# Shaping a minibinder against a DUF488 protein

The target is a DUF488 domain-containing protein from Oceanidesulfovibrio indonesiensis.

Target sequence: METPIMPTNKIGMSYYGKESQFQNPVGITSGIPSGSSLSSNRHAPWLSPPFDISAKFNKGEISYAALKEIYRQLVAIDLEQFRCTIDALFDRFGNGIVLLGCQKNPSKCHRSILAEFINEHTEHQAVEVSEQHQLIEVDYAQIIADNPL

Starting minibinder: MSKLLKELYNLALRSGISEEKIEKALAIGEAMGDPDAPEIFLAWHIPNHNYAKDLMSDEGRRRRRRRRQ

The predicted pose of the binder on its target:
């Protein structure tokens, strides 16, 4: 099935395993998964939380809310830096970017935290790309991950 | 202060990161309670700062080029 055509002000959000469906996939994890066909130059690891923090989250040692607060504090150190970094993705990779996280479920993936902050601090709008290639506007701020202790 | 943390602090300063921003990154790491976290958080901040700074200059140039076309 054909890749969706992204409006110029939107950034697609998806996950590894789908990258061949998109014209402009970009990985946002610390490293590209071993099974991915994604070229190493389509990788933006600086948008990932620090590796050790991501690892704790993936192990269930910290909650989604804790991960979000840590990421918020890191972004808040220099909001202009964050805005510039997001804008620069378009200069580097072109329009129609789809950012790839590790997990199918957005509520278990840092991409949803990144998407929330894109929506809050930039002129861009993050949207999930559905199985039917529809662009879904998610209220990322309302995601409550069920990661108990 | 550990040797690695001192080296990272000096690298951040040479990269143009203000002491205020360096101390904020360290404080976030310290709040984690893990003794290695301050170094990890400062080390994370340095490349993100440099990347954004470099691309901001390129971004302005690219936007001017696109307007001319």
């Amino acid at each position: 099935m054909e890749t969706p055509i992204m409006p110029t002000n939107k950034i697609g959000m998806s996950y590894y395993g789908k990258e061949s469906q998109f014209q402009n996939p970009v990985g946002i994890t610390s490293g590209i998964p071993s099974g991915s066909s994604l070229s190493s130059n389509r990788h933006a690891p600086w948008l990932s939380p620090p590796f050790d923090i991501s690892a704790k989250f993936n192990k269930g040692e910290i909650s989604y809310a804790a991960l979000k607060e840590i990421y918020r504090q890191l972004v808040a150190i220099d909001l202009e830096q964050f805005r510039c970094t997001i804008d620069a993705l378009f200069d580097r990779f072109g329009n129609g970017i789809v950012l790839l996280g590790c997990q199918k479920n957005p509520s278990k993936c840092h991409r949803s935290i990144l998407a929330e902050f894109i929506n809050e601090h930039t002129e861009h709008q993050a949207v999930e790309v559905s199985e039917q290639h529809q662009l879904i506007e998610v209220d990322y701020a309302q995601i409550i991950a069920d990661n108990p202790l | 202060m550990s040797k690695l943390l001192k080296e990272l602090y000096n690298l951040a300063l040479r990269s143009g990161i203000s002491e205020e921003k360096i101390e904020k990154a360290l404080a976030i790491g310290e709040a984690m309670g893990d003794p290695d976290a301050p170094e990890i958080f400062l080390a994370w901040h340095i490349p993100n700062h440099n990347y954004a700074k470099d691309l901001m200059s390129d971004e302005g140039r690219r936007r001017r080029r696109r307007r001319r076309q």

Nothing here is measured in a lab: structures and outcomes alike are computed predictions.

## Binder helices 2 and 3

Trial 1 makes the replacement F41A in the binder's helix 3. The predicted effect on affinity is detrimental, so the starting design remains the parent, the best design so far and the base for the next trial. F41 rests against four nonpolar target residues: P50, I53, I70 and L74. Alanine keeps only a methyl group where the ring was, and the variant cannot be placed on the target with confidence. The likely explanation is that this greasy patch needs a large side chain to cover it.

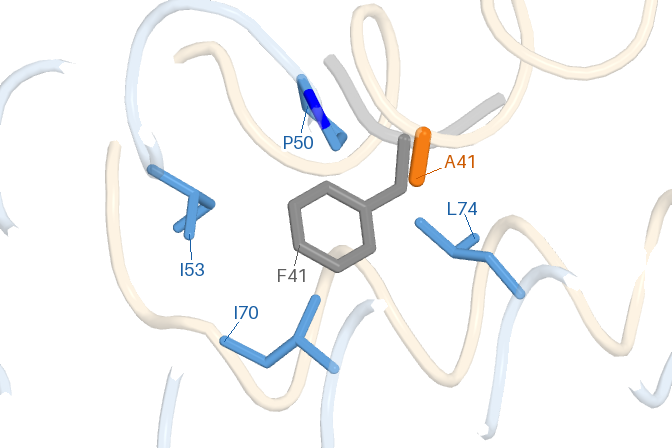
F41A beside the target's P50, I53, I70 and L74, with the old side chain in gray, the new one in orange and target residues in blue. Throughout, dashed lines are the polar contacts of just the one model drawn; the description keeps to bonds found in a majority of the models.

Trial 2 tests M56N, farther along helix 3. In this variant, predicted recognition of the target improves, and it becomes the parent. Methionine touches the target's C84, and so does the shorter, more polar asparagine. The new contact appears elsewhere, where the binder's loop residue D34 forms a salt bridge with the target's K56. A small shift in how the binder sits may be responsible, but the contacts at the replaced position do not explain the gain.

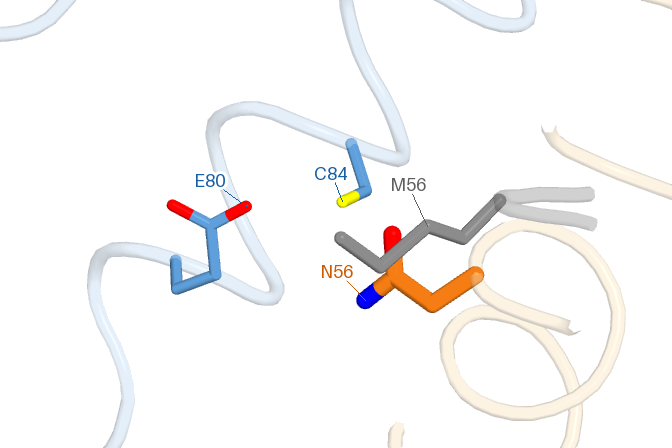
M56N with the target's E80 and C84.

Trial 3 moves to helix 2 with K24Y. With tyrosine introduced, predicted affinity falls sharply, and the parent stays. K24 lies against the target's I77, presumably using the hydrocarbon part of its flexible side chain. The variant has no reliable modelled pose, so there are no new contacts to inspect. One reasonable inference is that a broad, rigid ring does not fit where a lysine can bend out of the way.

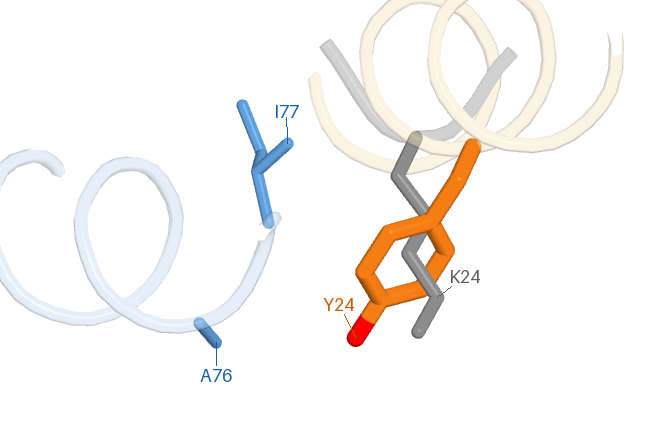
K24Y with the target's A76 and I77.

Trial 4 exchanges one aromatic residue for another in helix 3, W44Y. Here's the deal with this variant: it is predicted to bind far worse, and it is dropped. W44 does two jobs, forming a hydrogen bond to the backbone of the target's S48 while nestling against P50 and L74. With tyrosine, no convincing arrangement of the complex emerges. Tyrosine can also donate a hydrogen bond, but from a different spot on a smaller ring, so it probably cannot do both jobs at once.

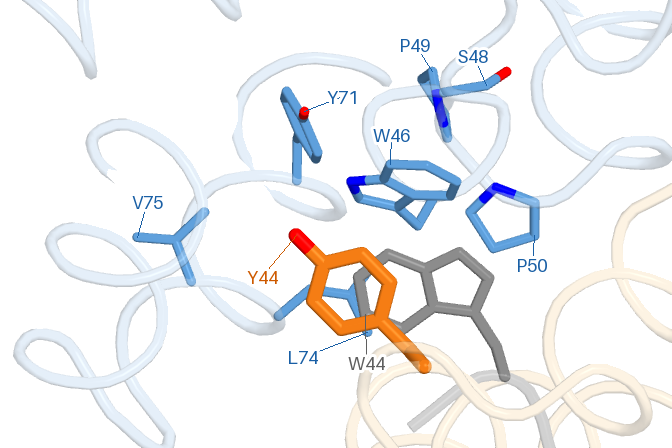
W44Y among target residues including W46, S48, P50 and L74.

Trial 5 tries M32I in helix 2. It leaves the design an about equally good binder by prediction, and the parent keeps methionine. M32 reaches the target's I53, K56 and I70, whereas the shorter, branched isoleucine reaches only I70. This suggests that the extra reach adds little as long as a nonpolar side chain still meets I70.

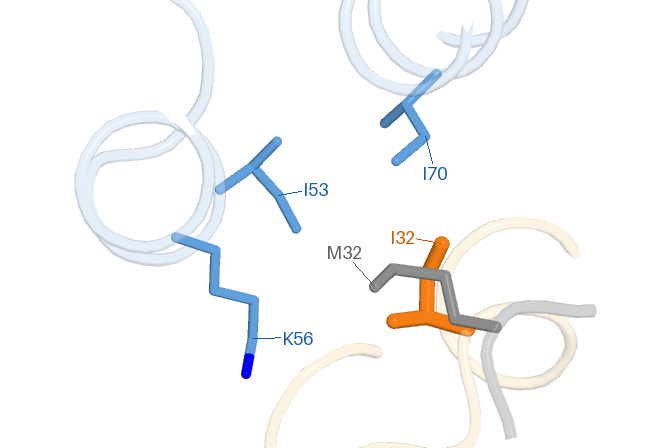
M32I with the target's I53, K56 and I70.

Trial 6 returns to helix 3 with H45F. The expected effect on affinity is beneficial, and the new parent carries both M56N and H45F. Histidine touches the target's I77, while phenylalanine keeps that contact and also lies against Q81. The slightly larger ring has no polar nitrogens that would have to give up water, which plausibly makes it a better partner for isoleucine and for the hydrocarbon stem of glutamine.

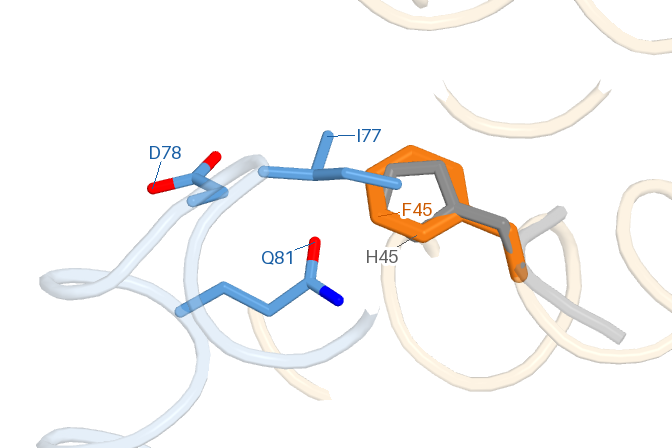
H45F with the target's I77, D78 and Q81.

Trial 7 revisits helix 2 with K24A. In this variant, computed recognition of the target is about equal to the parent's, and lysine stays. Alanine still touches the target's I77, so neither the length nor the charge of lysine seems necessary. Read together with K24Y, this points to a position that accepts a small or flexible residue but has trouble accommodating a bulky ring.

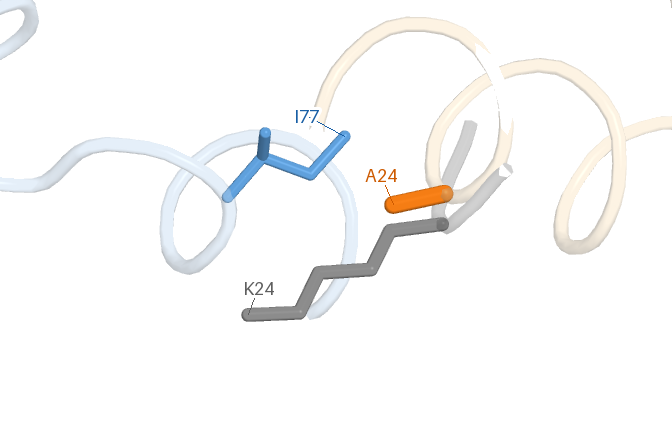
K24A with the target's I77.

## Around the edges of the interface

Trial 8 tests E39A in the binder's helix 3. With alanine introduced, predicted affinity holds steady, and the parent is unchanged. Neither glutamate nor alanine makes a consistent contact with the target. Although its neighbors I40 and F41 are in the interface, a helix turns about 100 degrees per residue, so adjacent side chains can face very different surroundings.

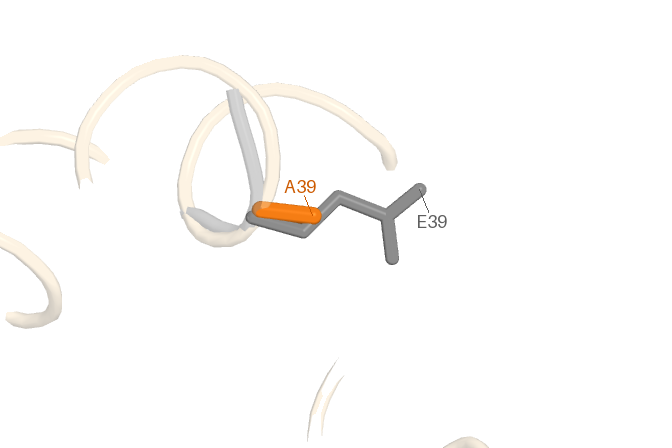
E39A, with no target residue close enough to be drawn.

Trial 9 makes R61K in helix 4, the binder's arginine-rich end. The story here is that the variant is expected to bind about the same, so it is not carried forward. The replacement preserves the positive charge, and neither side chain has a lasting partner on the target. There is little for the interface to gain or lose.

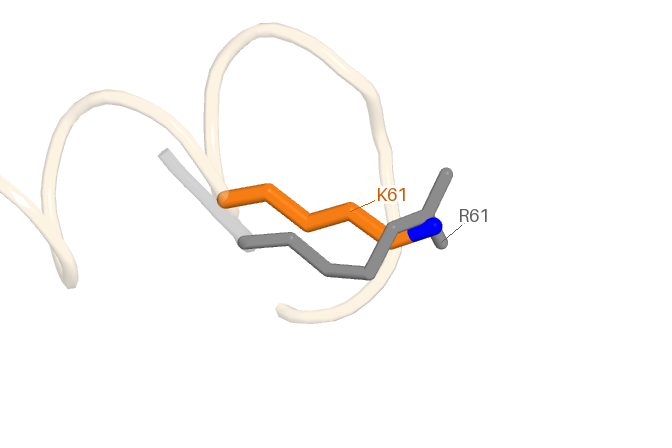
R61K, with no target residue near enough to show.

Trial 10 stays in helix 4 with R64A. The replacement leaves predicted binding about as strong as before, and the parent keeps arginine. R64 forms a salt bridge with the target's D91, while alanine has no regular contact at all. Salt bridges exposed to water often contribute little, and that may be the case here. Neighboring binder arginines might also compensate.

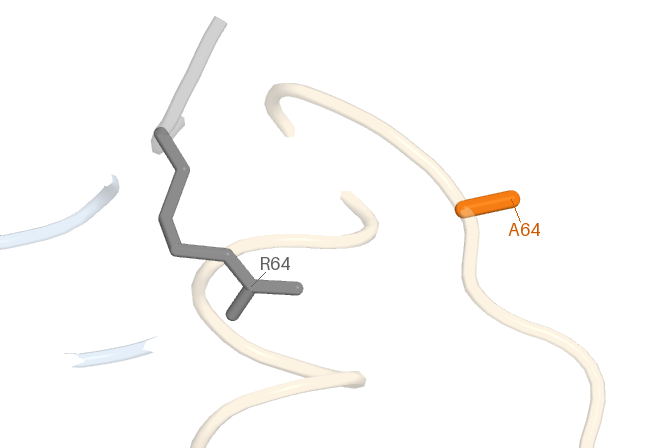
R64A, with the old binder laid onto the new pose and no target residue close enough to be drawn.

Trial 11 tries A25H in helix 2. No real effect on affinity is expected, and the replacement is set aside. Alanine only grazes the target's I77, and histidine makes fuller contact with it. At the same time, the binder's F45 loses I77 and settles against the target's D78. The two binder rings appear to compete for the same surface, so the new contact may simply substitute for an existing one.

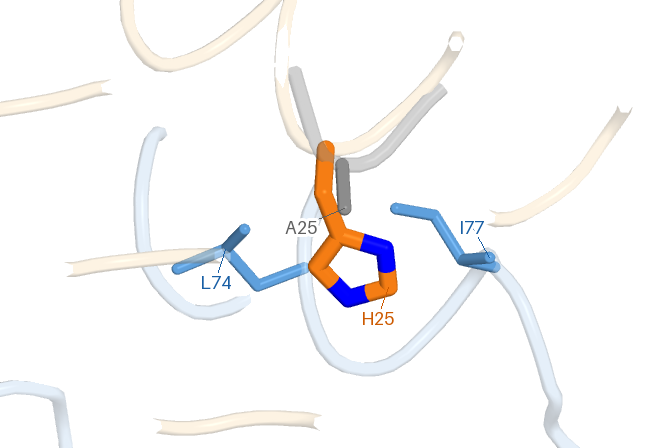
A25H with the target's L74 and I77.

Trial 12 reverses a charge with D34R, in the binder loop between helices 2 and 3. In this variant, predicted recognition of the target is far poorer, and the parent stands. D34 sits close to the target's D52, an apparently unfavorable pairing of two negative charges. Arginine turns that into a salt bridge, and the binder's R67 gains a contact with the target's F90.

However, R34 also brings its positive charge close to the target's K56, which pairs with aspartate in trial 2. Repulsion from that lysine may outweigh the new bridge, or aspartate may help shape the loop. The contacts alone do not account for so large a loss, but they show why every nearby charge deserves a look before one is reversed.

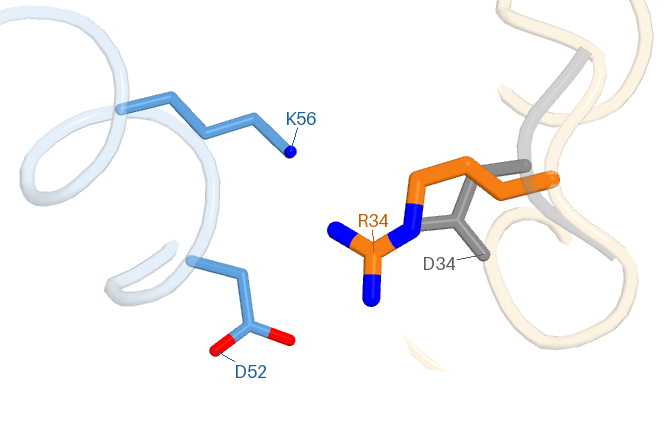
D34R with the target's D52 and K56.

## Helix 3 near the target's W46 and C84

Trial 13 makes the binder replacement Y51M. With methionine introduced, predicted affinity rises, and it joins M56N and H45F in the parent. In the outgoing parent, tyrosine touches only the target's W46. Methionine keeps W46 and adds T85 and A88. Nearby, the binder's A52 gains contact with the target's C84, and the binder's L55 with C84 and D91. A flexible, nonpolar side chain seems to follow this surface better than a flat ring, letting this stretch of the helix settle more closely.

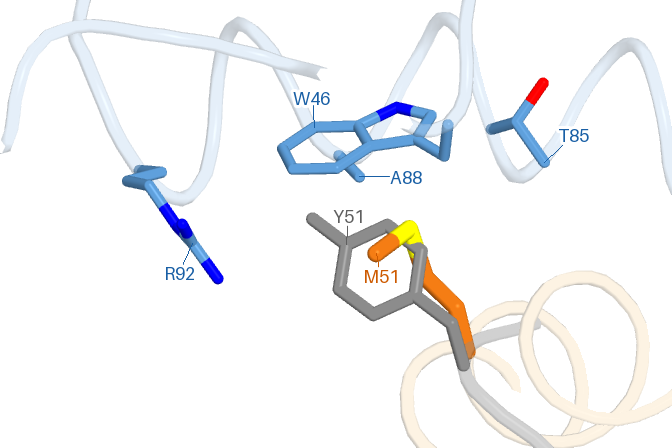
Y51M with the target's W46, T85, A88 and R92.

Trial 14 tests N56Y in the binder. The upshot is a variant predicted to bind worse, so asparagine stays. In this parent, N56 only brushes the target's C84. Tyrosine makes firmer contact there, but the binder's I40, far back along the same helix, loses its contact with the target's F51. Bulk at one end may tilt the helix at the other. Since asparagine fares better than both methionine and tyrosine, a compact side chain appears to suit this position.

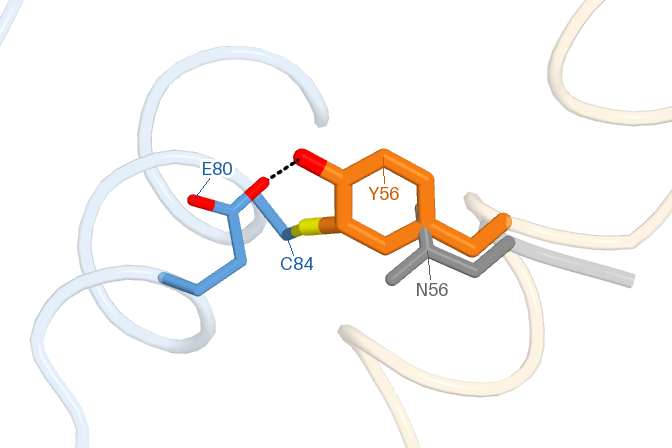
N56Y with the target's E80 and C84.

Trial 15 trims a helix 3 side chain with N48A. It leaves a binder of about the same predicted strength, and the parent is retained. Asparagine and alanine both make only glancing contact with the target's W46, Q81 and T85, so the amide group seems to contribute little. The contact between binder I40 and target F51 disappears here too, which suggests that its loss is not enough to explain the N56Y result.

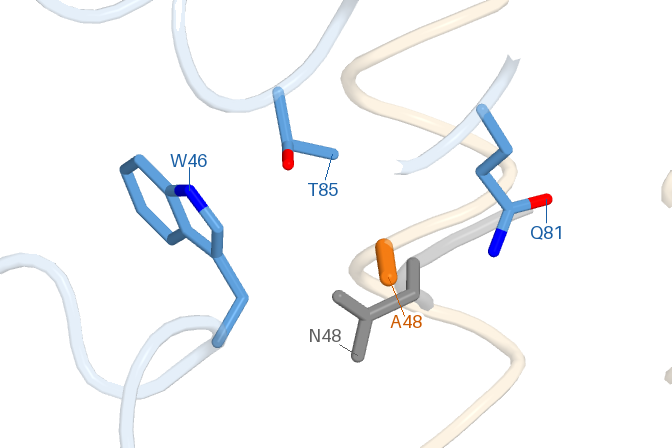
N48A with the target's W46, Q81 and T85.

## Helix 4 near the target's F90 and D91

Trial 16 makes the binder replacement R67L. The computed effect on affinity is negligible, and arginine remains in the parent. R67 lies against the target's F90, while leucine touches D91 instead. Trading a charged residue for a nonpolar one changes the partner without changing the outcome, as would fit a loosely held end of the binder.

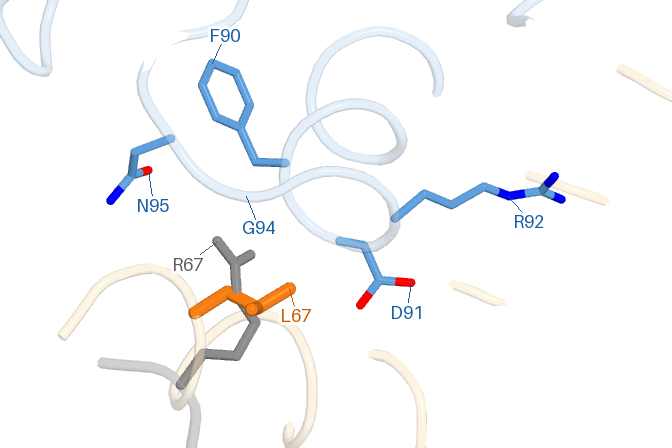
R67L with target residues including F90, D91 and N95.

Trial 17 tests R64A again, now on the parent containing Y51M. Predicted recognition of the target is about equal to the parent's, so the replacement is not kept. This time R64 has no persistent contact to begin with, while A64 touches the target's D91 and forms a backbone hydrogen bond with it. The same replacement removes a contact in one parent and adds contacts in another, with a neutral outcome both times. Individual contacts from this helix seem to be a poor guide to design quality.

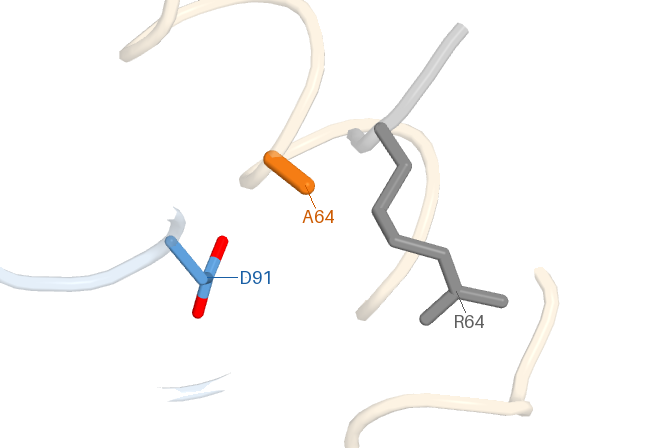
R64A with the target's D91.

## The design as a whole

The best design overall comes from trial 13 and carries H45F, Y51M and M56N. It is predicted to bind far better than the starting design, and its interface is modelled with confidence.

Final sequence: MSKLLKELYNLALRSGISEEKIEKALAIGEAMGDPDAPEIFLAWFIPNHNMAKDLNSDEGRRRRRRRRQ

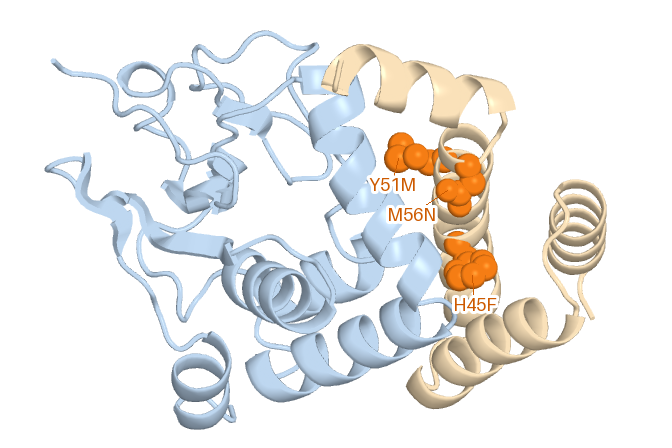
The whole final complex, with the target in pale blue, the binder in pale orange and side chains that differ from the start as orange spheres.

## What this target wants from a binder

The predictions favor a largely nonpolar interface built around the binder's helix 3. Position 41 calls for a large side chain such as phenylalanine over the target's P50, I53, I70 and L74. Position 44 calls for tryptophan, which combines packing with a hydrogen bond to the target's S48 backbone. Farther along, the predictions prefer phenylalanine at 45 against the target's I77 and Q81, flexible methionine at 51 against W46, T85 and A88, and compact asparagine at 56 near C84.

Helix 2 supports this core with nonpolar contact from position 32, where methionine and isoleucine both serve. The binder's K21, I28, I40, A52 and L55 also line the interface, though no trial tests them. Binder positions 25, 39, 48, 61, 64 and 67 tolerate the replacements tried, without a predicted gain.

The predictions argue against shrinking binder F41 to alanine, exchanging W44 for tyrosine, or putting a bulky tyrosine at 24 or 56. They also favor aspartate over arginine at 34, where it pairs with the target's K56 despite lying close to D52.